A binder for this site on YoeB, a putative mRNA interferase from Burkholderiales, has to satisfy two kinds of chemistry at once. Greasy side chains on the target's strands lie beside loops and a helix bearing charges and backbone polar groups. Covering the former can pay, while burying the latter without hydrogen-bond partners is costly.

Target sequence: MTQKKKAKNKAAVASNCKVAWSDHAWDDYLYWQKHNLAIVGEINGLIEEISRDPFRGTGKPEALRGDLTGFWSRRITKEDRLVYIVMEGVIHVMACRFHYE

The starting binder is a nanobody: EVQLVESGGGLVQPGGSLRLSCAASGYSVSKLALGWYRQAPGKGREFVAAIHEFDITSYADSVKGRFTISRDNSKNTVYLQMNSLRAEDTAVYYCAARYHSRYRFSYWGQGTQVTVSS

In silico complex, binder last:
């Protein structure tokens, strides 16, 4: 992702933050709501940080490669990652449980 | 259970265009993560393009700006529009699918040959 595109995406999120959940990510989130509310808090905190700066913050933000090029990852736990992409002012959450293989 | 059938390959001159199709059966393409991979003789299979939920797409650097992946849910089909083709794009192109982005691609088509030569 180019510097110009990163700057545009950051500004769009700051002005009108919305979160969209893929079906899979929503299932992950509901899993945590039922089994571990502390993890829900971690996820919510990461999403809050992403709304301010999608590319820096806690959880060791990392740009993904290969078939996930364009997506970013943040660590939730040792075993779990928040996978997301910010586009047109929307934070798209693709997963919030397990590693990517 | 998911079956994928590629079509649209062929012989084309450098600078030309082709559109590959991947018709799916057994499951809706709207519920799958789909992609295109390719394999040239003597090389490993390499990623080309993928389409995810929200029609978000990913591309290999070597094809960005030249190839476009898309899907048509009404026809249960995924496309790869290939423009500005080069000799290095010569390969067997495979359509691939998975139920979930955390899994490897586990359903593969039989492949369609694309040959770019003068």

Residues are numbered sequentially along each chain, not by an antibody scheme. All structures and outcomes here are computed predictions, not measurements. Each step modifies the reference, meaning the best design so far.

## Step 1: Glu53 and Ser58

Q: In the binder's CDR2 loop, Glu53 rests against the target's Ser22 and Met94, while Ser58 hydrogen-bonds to the backbone of the target's Asp67 and Thr69. Is Glu53→Phe/Ser58→Tyr likely to harm binding?

A: Yes, likely very harmful, so the reference stays. No reliable complex emerges. Two polar side chains have become bulky rings, and either could be responsible.

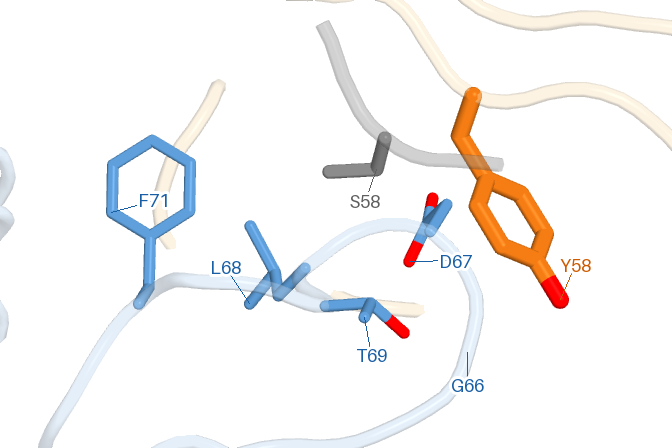
Ser58→Tyr near the target's Gly66, Asp67, Leu68, Thr69 and Phe71, with the old side chain gray, the new one orange and target residues blue. Throughout, dashed lines are the polar contacts of just the one model drawn; some don't hold up in repeat predictions, and the text doesn't count them.

## Step 2: His52

Q: His52 in CDR2 hydrogen-bonds to the backbone of the target's Asp67 and touches its Phe71. Is the His52→Tyr variant predicted to be a poorer binder?

A: No, about equivalent, and it is not kept. Tyrosine preserves both contacts and reaches the target's Leu68. Gains and losses elsewhere may cancel: the binder's Tyr37 picks up a hydrogen bond to Asp67, for example, while its Arg98 loses a salt bridge there.

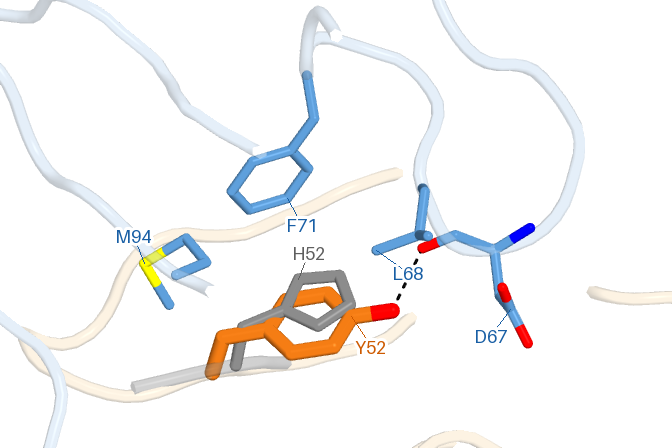
His52→Tyr with the target's Asp67, Leu68, Phe71 and Met94.

## Step 3: Tyr59

Q: Tyr59 in CDR2 only grazes the target's Thr69. How does Tyr59→Leu alter the modelled interaction?

A: It leaves it essentially unaltered, and the reference stands. Leucine is just as peripheral, which suggests that this position contributes little.

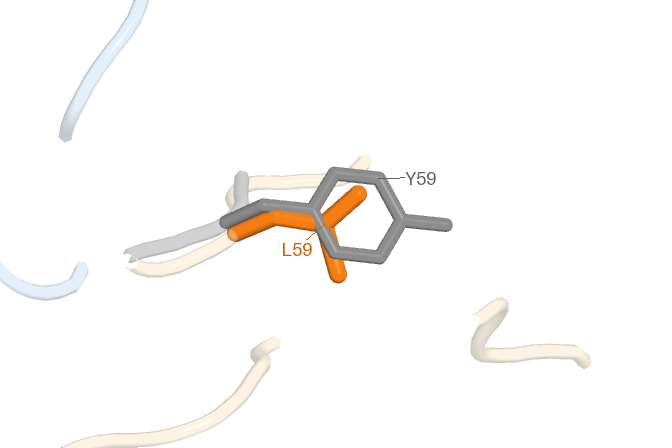
Tyr59→Leu, with no target residue close enough to be drawn.

## Step 4: Arg98

Q: Arg98 in the binder's CDR3 loop forms a salt bridge with the target's Asp67. Were the binder to carry Arg98→Lys, how would it fare?

A: Likely better, and this becomes the reference. Lysine keeps the salt bridge, and the binder's His52 now also packs against Asp67. A more compact charged tip may let neighbouring side chains settle around the aspartate.

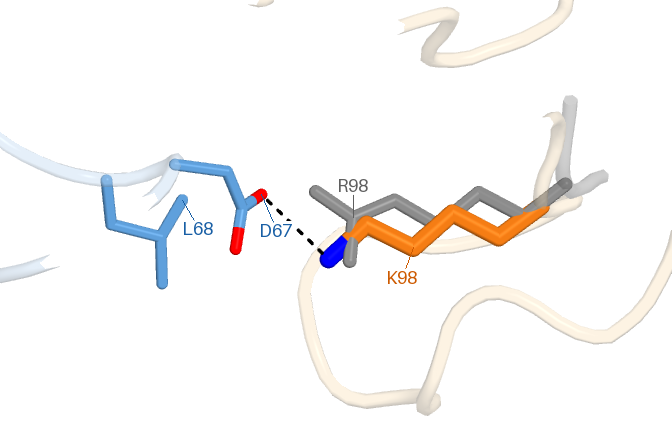
Arg98→Lys with the target's Asp67 and Leu68.

## Step 5: Ser58

Q: The binder's Ser58 sits against the target loop, bonding to the backbone at Asp67 and Thr69. Is Ser58→Phe predicted to be harmful or helpful?

A: Very harmful, apparently, and it is dropped. The binder has no dependable placement. Phenylalanine lacks serine's hydroxyl and probably needs more room than the loop allows.

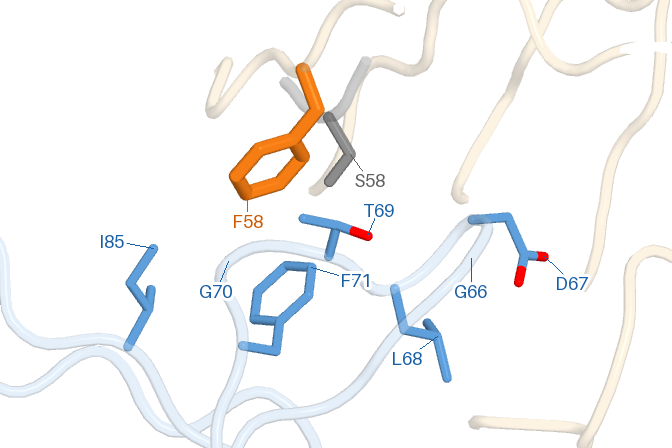
Ser58→Phe with the target's Gly66 to Phe71 and Ile85.

## Step 6: Glu53

Q: The binder's Glu53 now hydrogen-bonds to the target's Ser22 and the backbone of Asp23, although it lies near Asp23's like charge. Does Glu53→Ile sacrifice predicted binding strength?

A: Yes, a great deal, so glutamate stays. Isoleucine touches the target's Ser22 and Met94 but forms no hydrogen bonds, and the binder's Phe54 loses contact with the target's Ala20. The polar contacts seem to be worth more than relief from charge repulsion.

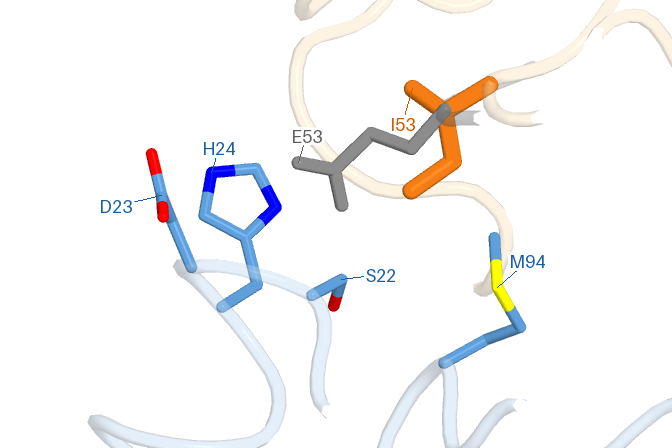
Glu53→Ile with the target's Ser22, Asp23, His24 and Met94.

## Step 7: Ala50 and Arg102

Q: Ala50 in CDR2 touches the target's Asp67. Arg102 in CDR3 pairs with the target's Asp28, hydrogen-bonds to His24 and lies against Phe98 and Tyr100. Is Ala50→Pro/Arg102→His likely to harm binding?

A: Yes, likely harmful, and the pair is discarded. Proline still touches Asp67, but histidine retains only Phe98, and the binder's Ser58 loses its bond to the Asp67 backbone. Shorter reach at 102 or a proline-distorted strand could each explain the decline.

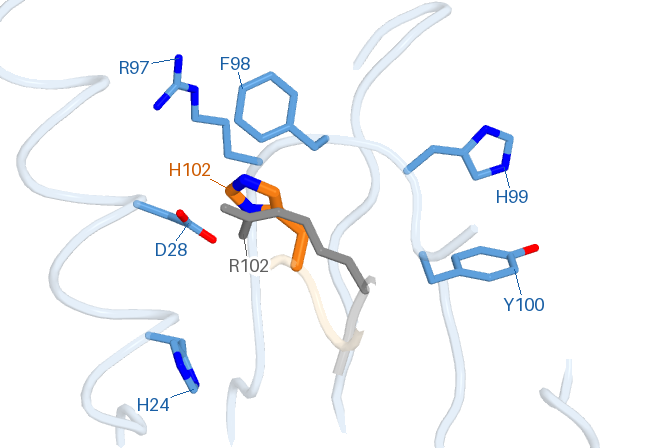
Arg102→His with the target's His24, Asp28 and Arg97 to Tyr100.

## Step 8: Ala50 and Arg102

Q: The binder again has Ala50 beside the target's Asp67, and Arg102 reaching its His24, Asp28, Phe98 and Tyr100. Is the Ala50→Lys/Arg102→Ile variant predicted to be a poorer binder?

A: Yes, far poorer, and the reference holds. Lys50 adds a salt bridge to Asp67, but the binder's His52 and Phe105 lose their packing there. Ile102 touches only the target's His24 and Ala95. Crowding around Asp67, the loss of arginine's contacts, or both may outweigh the new charge pair.

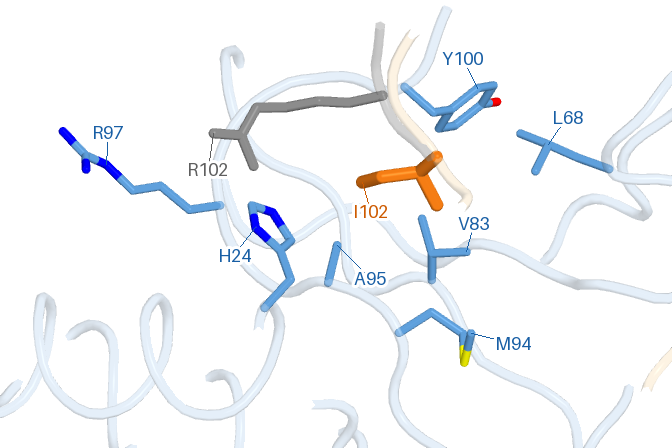
Arg102→Ile with the target's His24, Leu68, Val83, Met94, Ala95, Arg97 and Tyr100.

## Step 9: Ser58 and Phe105

Q: The binder's Ser58 bonds to the target loop's backbone, and Phe105 in CDR3 leans on the target's Asp67. How does Ser58→Asp/Phe105→Tyr alter the modelled interaction?

A: It is greatly diminished, with no credible docking, and neither substitution is kept. Aspartate cannot donate a hydrogen bond as serine does and brings negative charge near Asp67, though Tyr105 may share the blame.

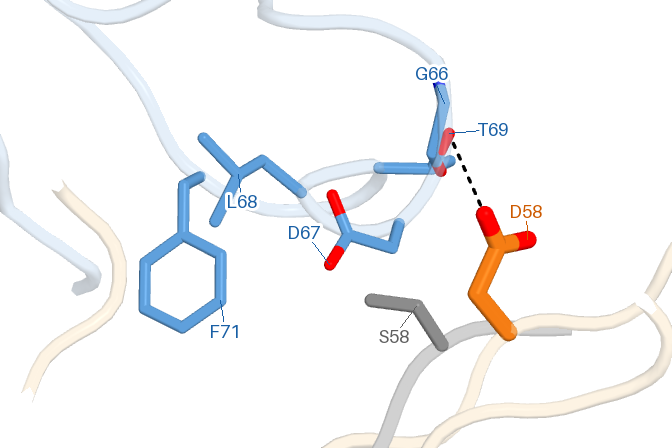
Ser58→Asp with the target's Gly66, Asp67, Leu68, Thr69 and Phe71.

## Step 10: Lys98

Q: The binder's Lys98 forms a salt bridge with the target's Asp67. Were it to carry Lys98→Gly, how would it fare?

A: Likely far worse, so lysine remains. Glycine makes no lasting target contact. The binder's His100 also leaves the target's His24, and its Arg102 loses the bridge to Asp28. Position 98 probably both supplies a needed charge and steadies CDR3.

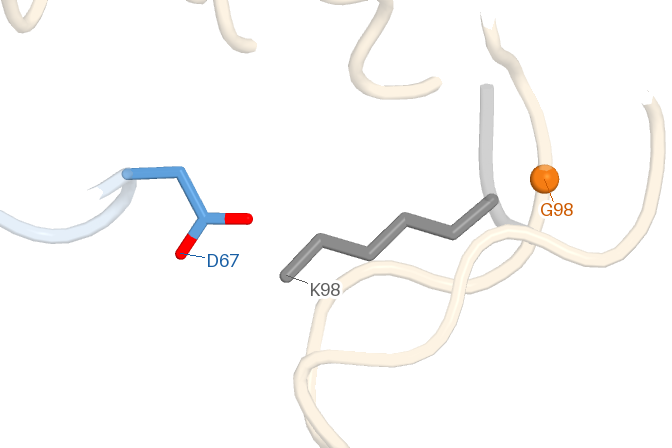
Lys98→Gly with the target's Asp67.

## Step 11: Ser58

Q: The binder's Ser58 hydrogen-bonds to the backbone of the target's Asp67 and Thr69. Is Ser58→Tyr on its own predicted to be harmful or helpful?

A: Very harmful, apparently, and it is set aside. Once more no trustworthy complex forms, so this substitution could have been enough to sink step 1. A hydroxyl alone does not suffice; it probably has to sit on a short side chain.

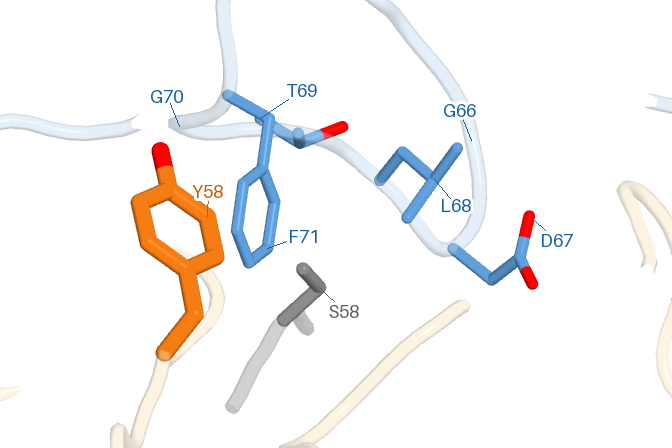
Ser58→Tyr with the target's Gly66 to Phe71.

## Step 12: His52 and Phe54

Q: The binder's His52 contacts the target's Asp67 and Phe71, while Phe54 in CDR2 covers the target's Ala20, Trp21, Ser22, His92 and Met94. Does His52→Tyr/Phe54→Leu sacrifice predicted binding strength?

A: No, predicted strength improves, and both enter the reference. Tyr52 hydrogen-bonds to Asp67's side chain as well as its backbone and reaches the target's Leu68. Leu54 keeps Ala20, Ser22 and His92. The binder's Tyr37 gains a hydrogen bond to Asp67 and its Glu53 bonds to the target's His24, while its Arg102 gives up Asp28.

The smaller leucine may let CDR2 sit more snugly. His52→Tyr was neutral on an earlier reference, but leucine is never tested alone, so the gain belongs to the pair.

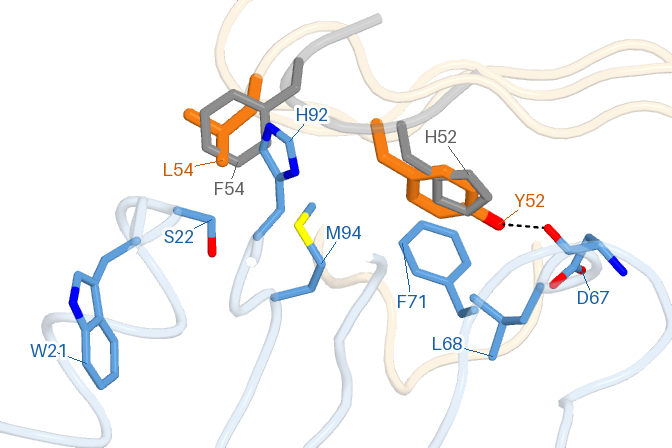
His52→Tyr/Phe54→Leu with the target's Trp21, Ser22, Asp67, Leu68, Phe71, His92 and Met94.

## Step 13: Ser101 and Tyr103

Q: In CDR3, Ser101 now only brushes the target's Leu68 and Met94, and Tyr103 has no consistent contact. Is Ser101→Met/Tyr103→Phe likely to harm binding?

A: No, likely beneficial, and both are carried forward. Met101 nestles against the target's Leu68, Phe71, Val83 and Met94, whereas Phe103 scarcely reaches its Glu101. The binder's Leu54 lets go of the target's Ala20. Covering a hydrophobic patch with flexible methionine is a plausible explanation, although neither substitution is tested separately.

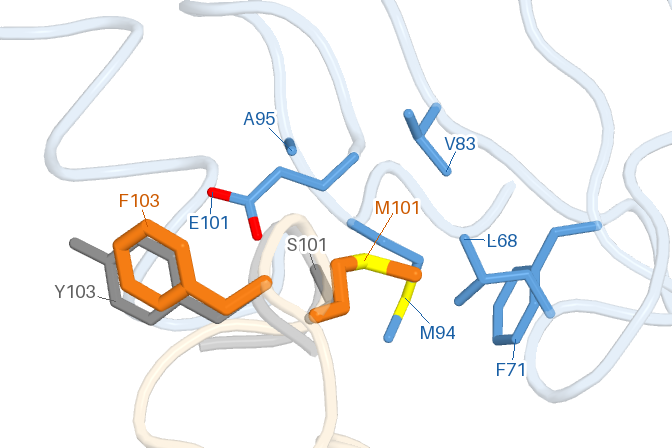
Ser101→Met/Tyr103→Phe with the target's Leu68, Phe71, Val83, Met94, Ala95 and Glu101.

## Step 14: Glu53 and Leu54

Q: The binder's Glu53 hydrogen-bonds to the target's His24 side chain and the backbone of Asp23 and His24. Its Leu54 touches the target's Ser22 and His92. Is the Glu53→Gln/Leu54→Thr variant predicted to be a poorer binder?

A: Yes, poorer, and it is not adopted. Glutamine removes the like-charge pairing and keeps the backbone bonds, but trades the His24 side-chain bond for one to Ser22. Threonine no longer reaches His92. Either loss could matter.

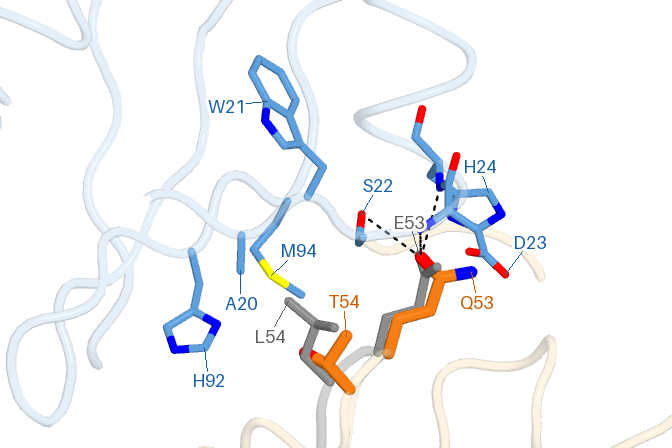
Glu53→Gln/Leu54→Thr with the target's Ala20 to His24, His92 and Met94.

## Step 15: Ile56 and His100

Q: Ile56 in CDR2 lies among the target's Phe71, Ile85, Met87, His92 and Met94, and His100 in CDR3 rests on the target's His24. How does Ile56→Gln/His100→Phe alter the modelled interaction?

A: It is sharply diminished, and the reference is unchanged. The binding arrangement becomes uncertain. A polar amide seems ill-suited to such greasy surroundings, but Phe100 may also contribute.

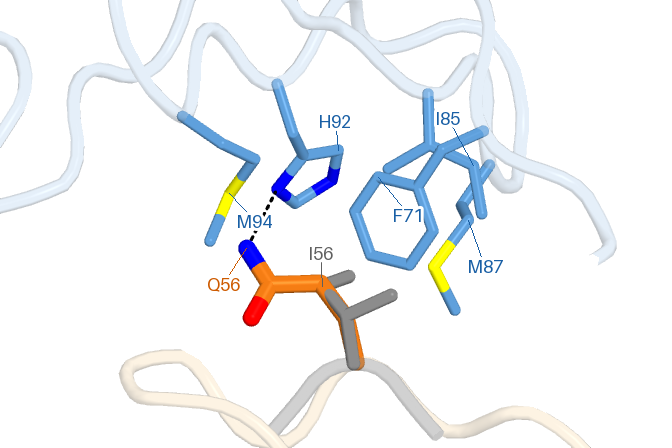
Ile56→Gln with the target's Phe71, Ile85, Met87, His92 and Met94.

## Step 16: Glu53 and Ile56

Q: The binder's Glu53 bonds to the target's Asp23 and His24, and its Ile56 occupies the patch around the target's Ile85. Were it to carry Glu53→His/Ile56→Tyr, how would it fare?

A: Likely far worse, so the reference stays. Tyr56 keeps isoleucine's partners and adds a hydrogen bond to the target's His92. However, His53 touches the target's Ser22 and Asp23 without hydrogen bonds, and the binder's Leu54 loses its packing. Missing polar anchors or a loop displaced by the larger ring could be responsible.

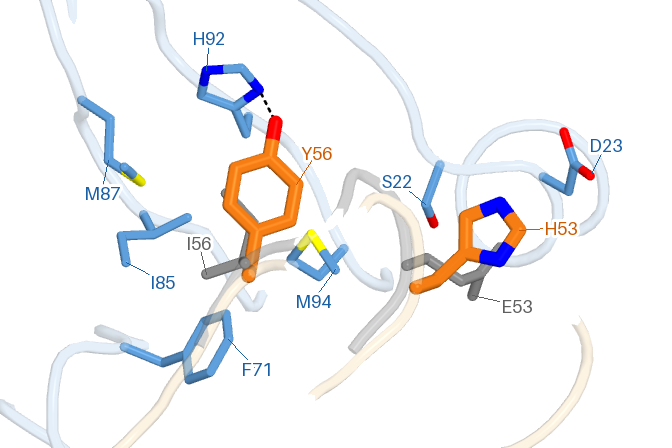
Glu53→His/Ile56→Tyr with the target's Ser22, Asp23, Phe71, Ile85, Met87, His92 and Met94.

## What this target wants

The best design comes from step 13 and carries His52→Tyr/Phe54→Leu/Arg98→Lys/Ser101→Met/Tyr103→Phe. It is predicted to bind far better than the start, with a confidently modelled interface.

Final sequence: EVQLVESGGGLVQPGGSLRLSCAASGYSVSKLALGWYRQAPGKGREFVAAIYELDITSYADSVKGRFTISRDNSKNTVYLQMNSLRAEDTAVYYCAAKYHMRFRFSYWGQGTQVTVSS

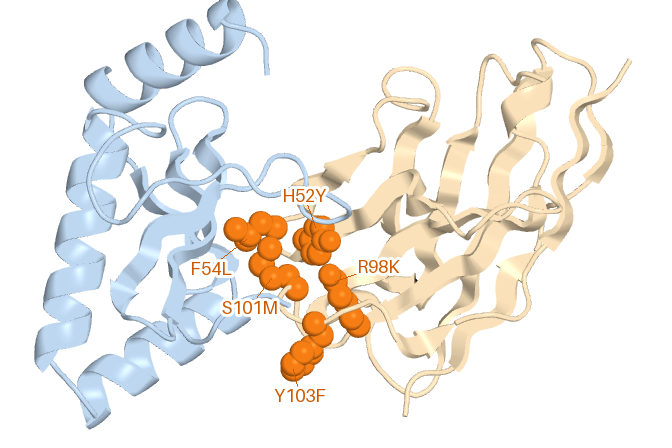
The whole final complex, with the target pale blue, the binder pale orange and side chains that differ from the start as orange spheres.

The predictions favor a binder that surrounds the target's Asp67. It needs a positive charge at binder position 98, with lysine preferred to arginine, supported by hydrogen bonds from Tyr37 and Tyr52 and packing from Phe47 and Phe105. Next door, the target's Thr69 backbone is best met by a small hydrogen-bond donor, serine, at binder position 58.

On the target's strands, the predictions favor nonpolar, nonaromatic side chains: the binder's Ile56 and Met101 over the patch around the target's Phe71 and Met94, with Leu54 at its edge. At the start of the target's helix, they favor the binder's hydrogen-bonding Glu53, despite the nearby negative charge. The binder's His100 and Arg102 cover the target's His24 and C-terminal tail, though evidence for them, as for positions 54, 56 and 101, comes only from paired substitutions.

The clearest things to avoid are aromatic rings at binder position 58, a purely hydrophobic side chain at 53 and removal of the charged side chain at 98. An extra salt bridge or hydrogen bond is no guarantee of a better prediction when existing contacts are lost along the way.